# Mutating a nanobody against an Xre domain antitoxin

The site studied here, on the Xre domain antitoxin of a Eubacteriales toxin-antitoxin system, poses a problem of mixed chemistry. A strand offers backbone groups for hydrogen bonding, while the surface around it intersperses nonpolar side chains with charged ones. A binder must replace the water it strips from the polar groups and also fit the nonpolar ones. Every structure and binding outcome below is computed, and none is measured.

Target sequence: MFAQTVKDIIEDNKNNGRVINQKDLAEILGMTKQSFSNKMQRDTFTVADVVKIADYLGMQLILKGENDYIIK

Starting nanobody: QVQLQESGGGLVQPGGSLRLSCAASGDTFSIEAIGWYRQSPGKQRELVATIINGVLELHVYSVKGRFTISRENAKNAWYLQMNSLKPEDTGVYYCHARAEGRPTSWGQGTQVTVSS

Co-folded model of the target and the binder:
């Protein structure tokens, strides 16, 4: 779910001439590049991981439903 | 394939509102994410907001509290509600879809101009 959207964001930025390095994402999560790659393959990001990635990308997270809730 | 058609752009005064529509057709059951990009004059096209599986919205801090994504299930249509519009929101807005196992799809764009 989230891992594929991170892949899309990286690809979209690459297509627009901007490079997002997986090494940098791994660093903000406090893990090795290999551990980050494993999470990308297994789609095993925690909510804490998702919050950190979104903040790095300059984005706010919202849980959508009948009402919307900010995820912090 | 998924085909996308944007509408709802126009000229609006600062502080005004617009609702952009993205109508999806074709193999829409495979859509996993719908996103909105904008290209401002003299700048590169940038992601503004995306919604993943209809439940997780991400949007850039510059539109925080002003833009929201919604969906009309019966029409396979996605909306970008834009409130409290500012001149820096001026640009061409593109709808973008990711479908599982398929190339991404783009709409043709709709012009939004925020000016007094």
């Amino acid at each position: 779910m989230f891992a594929q959207t991170v892949k899309d964001i990286i690809e979209d930025n690459k297509n627009n001439g901007r490079v997002i390095n997986q090494k940098d994402l791994a660093e903000i999560l406090g893990m090795t590049k290999q551990s980050f790659s494993n999470k990308m393959q297994r789609d095993t990001f925690t909510v804490a991981d998702v919050v950190k990635i979104a903040d790095y990308l300059g984005m706010q997270l919202i849980l959508k439903g009948e009402n919307d809730y900010i995820i912090k | 394939q998924v085909q996308l058609q944007e509408s709802g752009g126009g000229l609006v005064q600062p502080g005004g509102s617009l609702r952009l529509s993205c109508a999806a057709s074709g193999d829409t059951f495979s859509i996993e994410a719908i996103g909105w990009y904008r290209q401002s004059p003299g700048k590169q096209r940038e992601l503004v907001a995306t919604i993943i599986n209809g439940v997780l919205e991400l949007h850039v801090y510059s539109v925080k509290g002003r833009f929201t994504i919604s969906r009309e299930n019966a029409k396979n249509a996605w909306y970008l509600q834009m409130n409290s519009l500012k001149p820096e929101d001026t640009g061409v807005y593109y709808c973008h879809a990711r479908a599982e196992g398929r190339p991404t799809s783009w709409g043709q764009g709709t012009q939004v101009t925020v000016s007094s």

Numbering is sequential along each chain and follows no antibody scheme. In the starting model, the binder's CDR2 loop and adjoining Tyr61 pair with the backbone of target residues 58 to 64, while CDR3 Arg98 forms a salt bridge with target Asp8. Mutations are always in the binder. Each mutant is made from, and compared with, the best design so far, called the template.

## 1. Ile51Glu and Leu58Gly

Together, Ile51Glu and Leu58Gly leave the binder's predicted hold on the target far looser than the template's. In the template's CDR2, Ile51 rests against target Lys64, and Leu58 against target Met59 and Leu61. The mutant has no reliable bound model. Glycine probably leaves a hydrophobic patch uncovered, although the new glutamate may share responsibility.

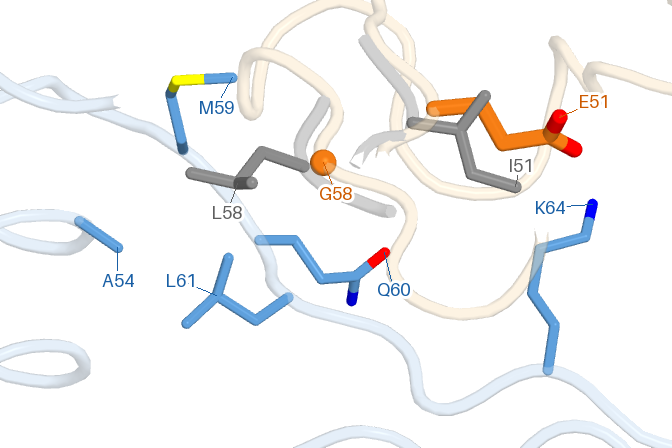
Leu58Gly and Ile51Glu near target Met59, Leu61 and Lys64, with old side chains gray, new ones orange and target residues blue. These views use one predicted model apiece and draw its polar contacts as dashes; the text goes by what most predictions agree on, which may be fewer bonds.

## 2. Gly54Leu, Val55Tyr, Glu57Gln and Leu58Ser

Following Gly54Leu, Val55Tyr, Glu57Gln and Leu58Ser, predicted binding is greatly reduced. Gly54 only grazes target Lys64, but Val55 bonds to its backbone and Glu57 pairs with its charge. Glutamine cannot form that salt bridge, and serine offers little to target Met59 and Leu61. Either loss could help explain why no dependable complex emerges.

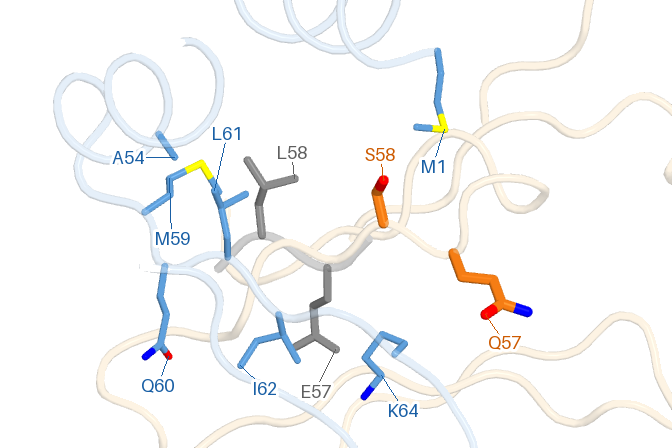
Glu57Gln and Leu58Ser, laid onto the template's pose, near target Met59, Leu61, Ile62 and Lys64.

## 3. Pro103Ala

In silico, the affinity of the Pro103Ala mutant improves over the template's. Neither residue at this CDR3 position touches the target consistently, but neighbouring Arg102 now leans on target Gln4. Removing the proline ring may free the loop to settle closer. This mutant becomes the template.

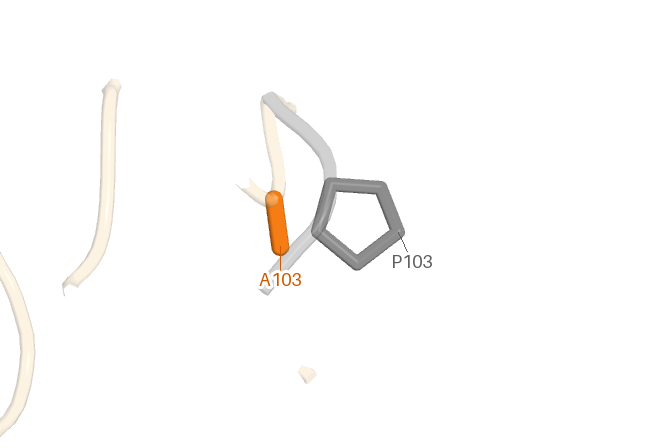
Pro103Ala, with the old binder laid onto the new pose and no target residue near enough to draw.

## 4. Glu32Met, Asn53Asp, Ala99Asp and Arg102Leu

The mutant carrying Glu32Met, Asn53Asp, Ala99Asp and Arg102Leu is predicted to associate about as readily as the template. CDR1 Met32 strengthens a marginal contact with target Met1, while position 53 loses its own and position 99 stays clear of the target. Leu102 gives up a hydrogen bond to target Gln4. Framework Gln44 and Glu46 gain contacts around target Asn16, but Arg98 loses hydrogen bonds to target Met1 and Thr5. Gains and losses may cancel, and the template is kept.

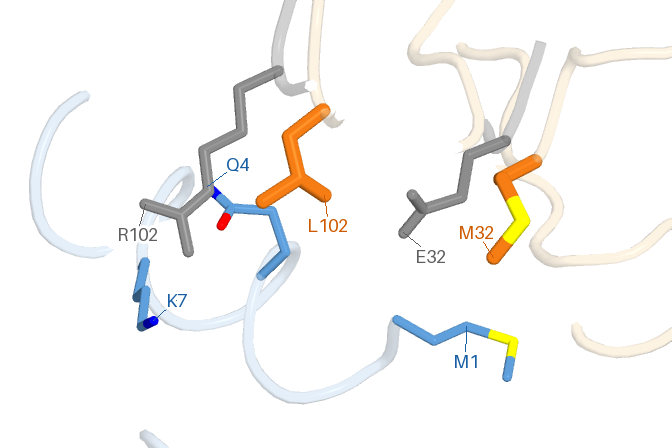
Arg102Leu and Glu32Met near target Met1, Gln4 and Lys7.

## 5. Gly101Asp and Arg102Leu

Versus the template, the mutant with Gly101Asp and Arg102Leu is predicted to bind better. Position 101 makes no lasting contact before or after. Leu102 lies against target Gln4 without arginine's hydrogen bond, and Glu32 settles onto target Met1, while framework Leu47 leaves target Met59. A more negative CDR3 might suit nearby target Lys7, but mutant 4 makes a similar charge change without benefit, so the cause is unresolved. Both mutations are carried forward.

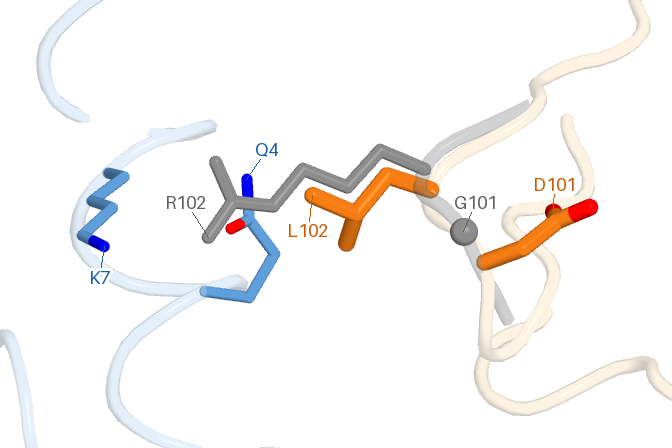
Arg102Leu and Gly101Asp near target Gln4 and Lys7.

## 6. Leu56Met, Glu57Ile, His59Gln and Arg98Lys

Benchmarked against the template, the mutant with Leu56Met, Glu57Ile, His59Gln and Arg98Lys ranks far lower for predicted binding. Leu56 and His59 had covered target Leu61 and Ile62, and no trustworthy model shows their replacements. Isoleucine cannot pair with target Lys64. Lysine keeps Arg98's charge but lacks its broad guanidinium group, and may fail to reproduce the bonding to target Met1, Thr5 and Asp8.

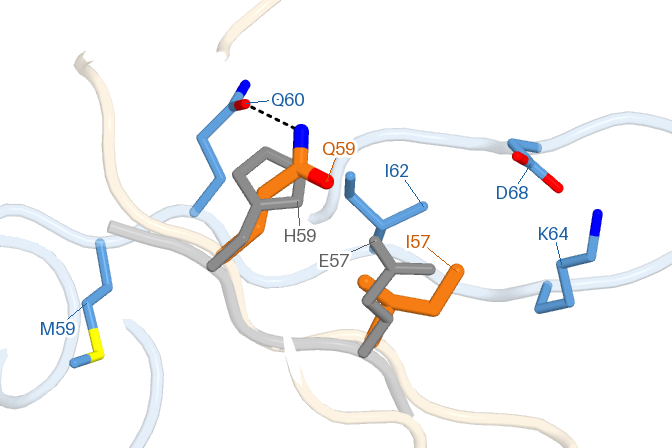
Glu57Ile and His59Gln near target Gln60, Ile62 and Lys64.

## 7. Asn53Asp

Asn53Asp leaves the predicted hold on the target about as it was. Aspartate has nearly the shape of asparagine and lies against target Met1 likewise, while Leu47 regains target Met59. This CDR2 position appears to tolerate a charge. The template is unchanged.

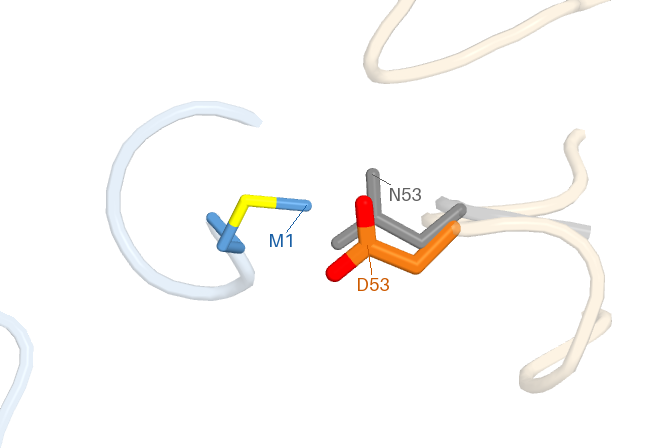
Asn53Asp beside target Met1.

## 8. Glu32Leu, Gly54Ala, Leu58His and Leu102Ser

Following Glu32Leu, Gly54Ala, Leu58His and Leu102Ser, computed binding falls sharply. Glu32 and Leu102 had touched target Met1 and Gln4, and the mutant cannot be placed with confidence. Histidine is a rigid, polar substitute for leucine against target Met59 and Leu61. Even alanine might strain the backbone at position 54, although neither effect is isolated.

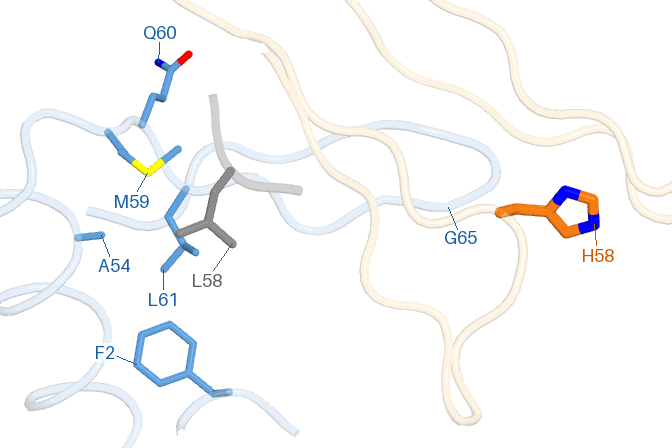
Leu58His, laid onto the template's pose, near target Phe2, Met59 and Leu61.

## 9. Phe29Gly and Glu32Arg

With Phe29Gly and Glu32Arg, affinity in silico is on par with the template's. CDR1 position 29 stays off the interface, and Arg32 meets target Met1 as glutamate did, suggesting that this contact depends little on charge. Framework Tyr37 releases target Asp12, while Gln44 and Glu46 form hydrogen bonds to target Asn16, apparently an even exchange. Neither mutation is adopted here.

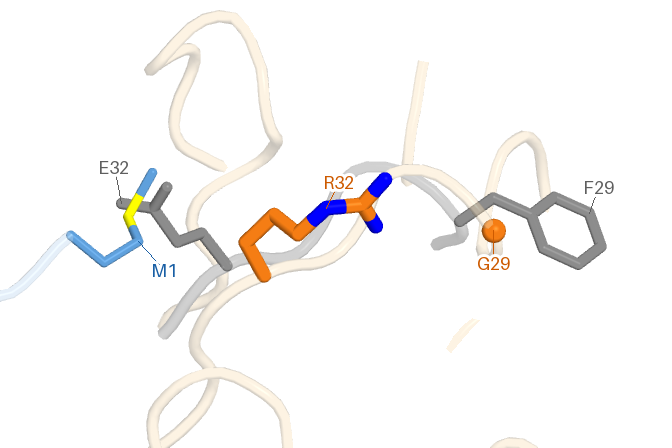
Glu32Arg and Phe29Gly, with target Met1.

## 10. Glu32Ile, Gly54Gln, Leu56Met and His59Tyr

The mutant carrying Glu32Ile, Gly54Gln, Leu56Met and His59Tyr is predicted to associate far less readily than the template. Yet Ile32 keeps target Met1, Gln54 still brushes target Lys64, and Met56 reaches target Val50 as well as Leu61. Tyr59 preserves the contacts with target Gln60 and Ile62. Tyr37 and Ile51 disengage, but the framework shift resembles that in mutant 9, so the contacts do not explain so large a loss.

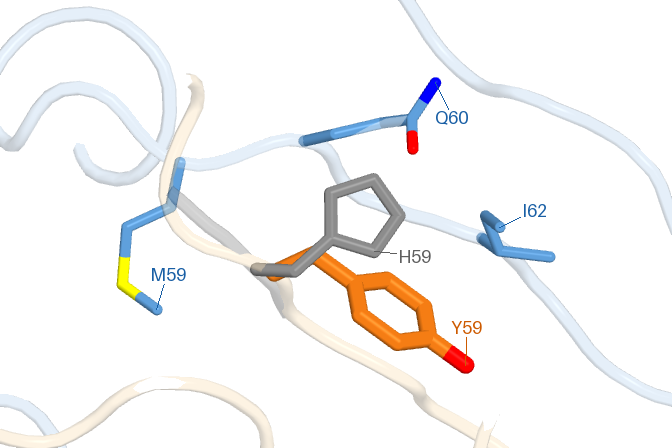
His59Tyr near target Met59, Gln60 and Ile62.

## 11. Ile52Phe, Val55Ile, Leu58Ile and Arg98Tyr

Versus the template, the combination of Ile52Phe, Val55Ile, Leu58Ile and Arg98Tyr binds far worse in the prediction. No credible complex results, although the CDR2 mutations all stay hydrophobic. Phenylalanine may crowd target Met1, Phe2 and Thr5, where Ile52 sits, and isoleucine branches closer to the backbone than Leu58 does. Tyrosine also cannot supply the salt bridge to target Asp8.

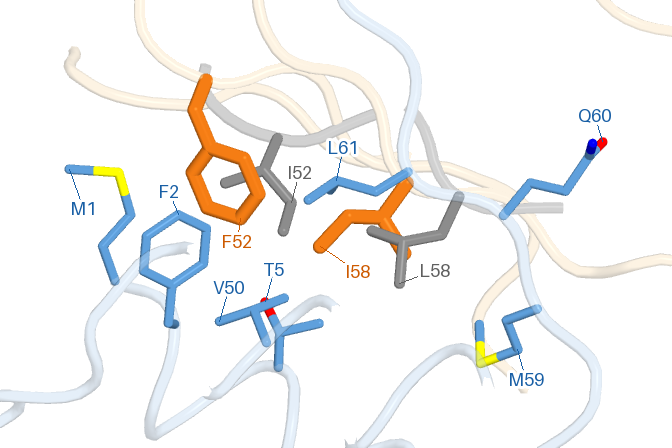
Leu58Ile and Ile52Phe near target Phe2, Thr5, Met59 and Leu61.

## 12. Leu58Arg

Benchmarked against the template, Leu58Arg ranks far lower for predicted binding. This mutation alone is enough to leave the model without a convincing bound arrangement. Leucine fits against target Met59 and Leu61, whereas arginine would bring a long, charged group into nonpolar surroundings. A need for both hydrophobicity and close fit would accord with the earlier mutants at this position.

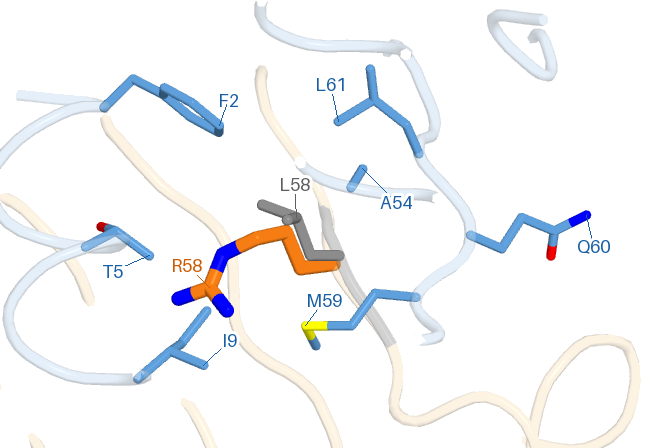
Leu58Arg, laid onto the template's pose, near target Phe2, Ile9, Met59 and Leu61.

## 13. Glu32Arg, Ile34Met, Asn53Asp and Thr104Ala

Glu32Arg, Ile34Met, Asn53Asp and Thr104Ala together leave the predicted hold tighter than the template's. Arg32 retains target Met1, Asp53 withdraws from it, and positions 34 and 104 remain out of steady contact. Gln44 and Glu46 bond to target Asn16, while Tyr37 and Ile51 release target Asp12 and Lys64. Glu32Arg and Asn53Asp each appear earlier without benefit, so Met34 or Ala104 may act indirectly, but no mutation can be singled out. All four enter the template.

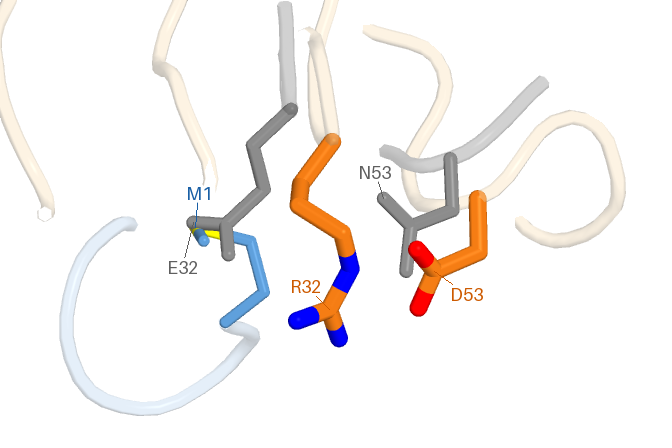
Glu32Arg and Asn53Asp near target Met1.

## 14. Arg32Lys, Gly54Pro, Val55Gly and Leu58Phe

Following Arg32Lys, Gly54Pro, Val55Gly and Leu58Phe, modelled binding is severely reduced. The mutant's placement is too uncertain to assign contacts. Lysine is a mild change beside target Met1, but proline and glycine could reshape the backbone that bonds to target Lys64. Phenylalanine may also fit poorly where Leu58 nestles among target Phe2, Met59 and Leu61.

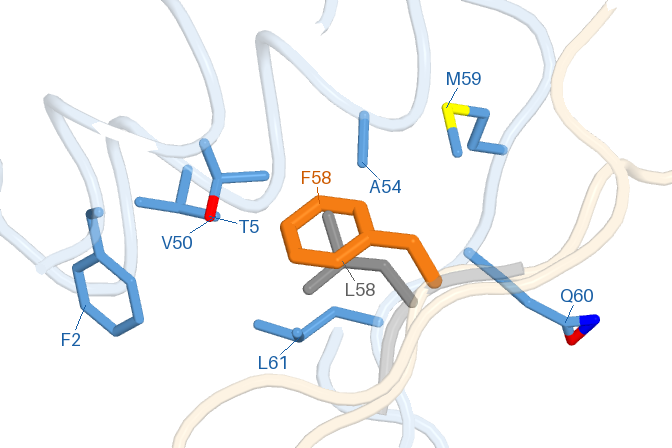
Leu58Phe near target Phe2, Met59 and Leu61.

## 15. Phe29Gly

In silico, the affinity of the Phe29Gly mutant roughly matches the template's. Neither residue engages the target, which agrees with mutant 9. The ring seems dispensable for predicted binding, though its role in folding is a separate question. The template keeps Phe29.

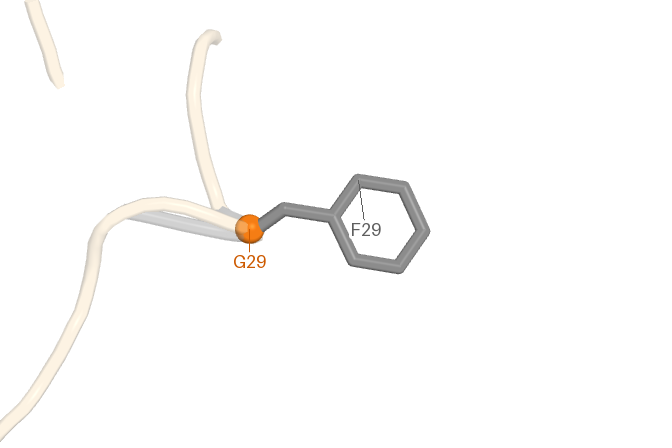
Phe29Gly, with no target residue near enough to draw.

## 16. Thr50Leu, Gly54Leu, Leu56Arg and Ala99Val

The mutant with Thr50Leu, Gly54Leu, Leu56Arg and Ala99Val is expected to associate far less readily than the template. Thr50, Gly54 and Ala99 only skim target Thr5, Lys64 and Met1, respectively, and larger residues may not fit there. Arginine also replaces Leu56's nonpolar contact with target Leu61 by a charged side chain. Without a secure model, these possibilities cannot be separated.

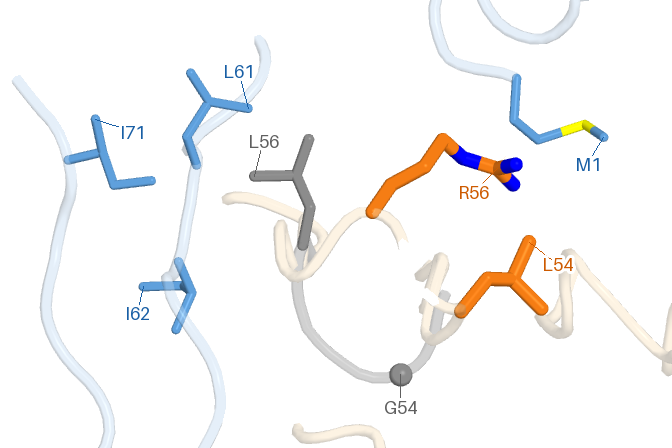
Leu56Arg and Gly54Leu, laid onto the template's pose, near target Met1, Leu61, Ile62 and Ile71.

## 17. Ala33Leu, His59Gly, Ala99Pro and Leu102Arg

Versus the template, the mutant with Ala33Leu, His59Gly, Ala99Pro and Leu102Arg is predicted to bind far worse. Gly59 keeps the backbone bond to target Gln60 but loses histidine's side-chain contacts with that residue and target Ile62. The binder shifts, and positions 32, 33, 99 and 102 all leave target Met1. Leu33 now skirts target Asp8 and Asp12, and Arg32 bonds to target Thr5 and Asp8. These new contacts apparently do not compensate, and the template stands.

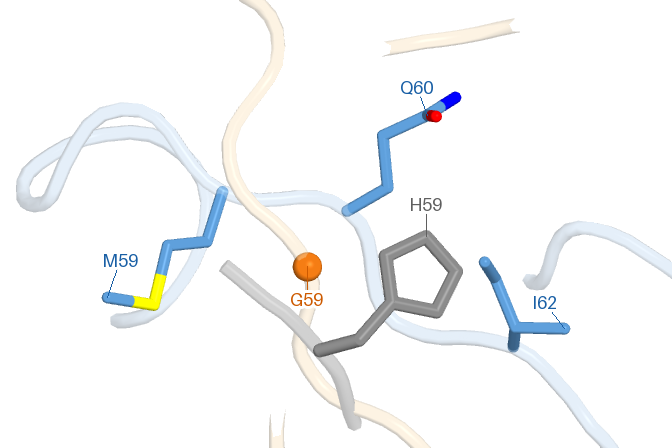
His59Gly near target Met59, Gln60 and Ile62.

## What the target asks of a binder

Mutant 13 is the best design overall, with a confidently modelled interface and predicted binding far better than the start's. It carries Glu32Arg, Ile34Met, Asn53Asp, Gly101Asp, Arg102Leu, Pro103Ala and Thr104Ala.

Final sequence: QVQLQESGGGLVQPGGSLRLSCAASGDTFSIRAMGWYRQSPGKQRELVATIIDGVLELHVYSVKGRFTISRENAKNAWYLQMNSLKPEDTGVYYCHARAEDLAASWGQGTQVTVSS

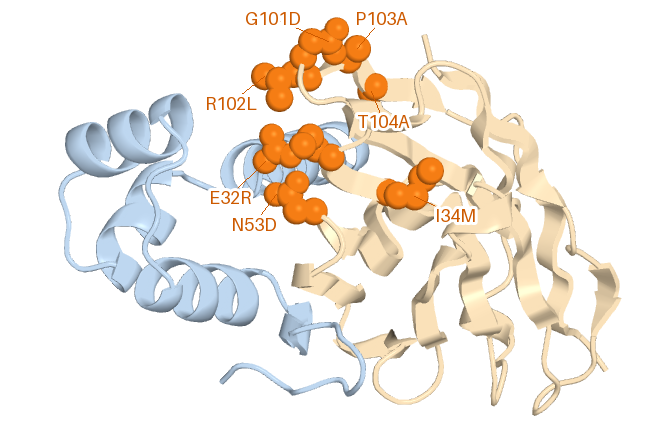
The final complex, with the target pale blue, the binder pale orange and side chains that differ from the start as orange spheres.

The predictions favor preserving the backbone pairing of binder Val55, Glu57, His59 and Tyr61 with target residues 58 to 64. The clearest side-chain preference is for leucine at binder position 58, against target Phe2, Met59 and Leu61, flanked by nonpolar Leu47, Ile52 and Leu56. Around this core, the models favor an acid at 57 for target Lys64, histidine at 59 for target Gln60 and Ile62, and arginine at 98 for target Asp8. Framework Gln44 and Glu46 add polar contacts with target Asn16, and Glu46 pairs with target Arg18.

The predictions disfavor a charge at binder position 58 and, more broadly, remodelling of residues 54 to 59, including Gly54. Every mutant altered there fares far worse, although only Leu58Arg is tested alone. The favored changes lie at the periphery, in CDR1 and CDR3, where position 32 accepts either charge beside target Met1 and alanine is preferred to proline at 103.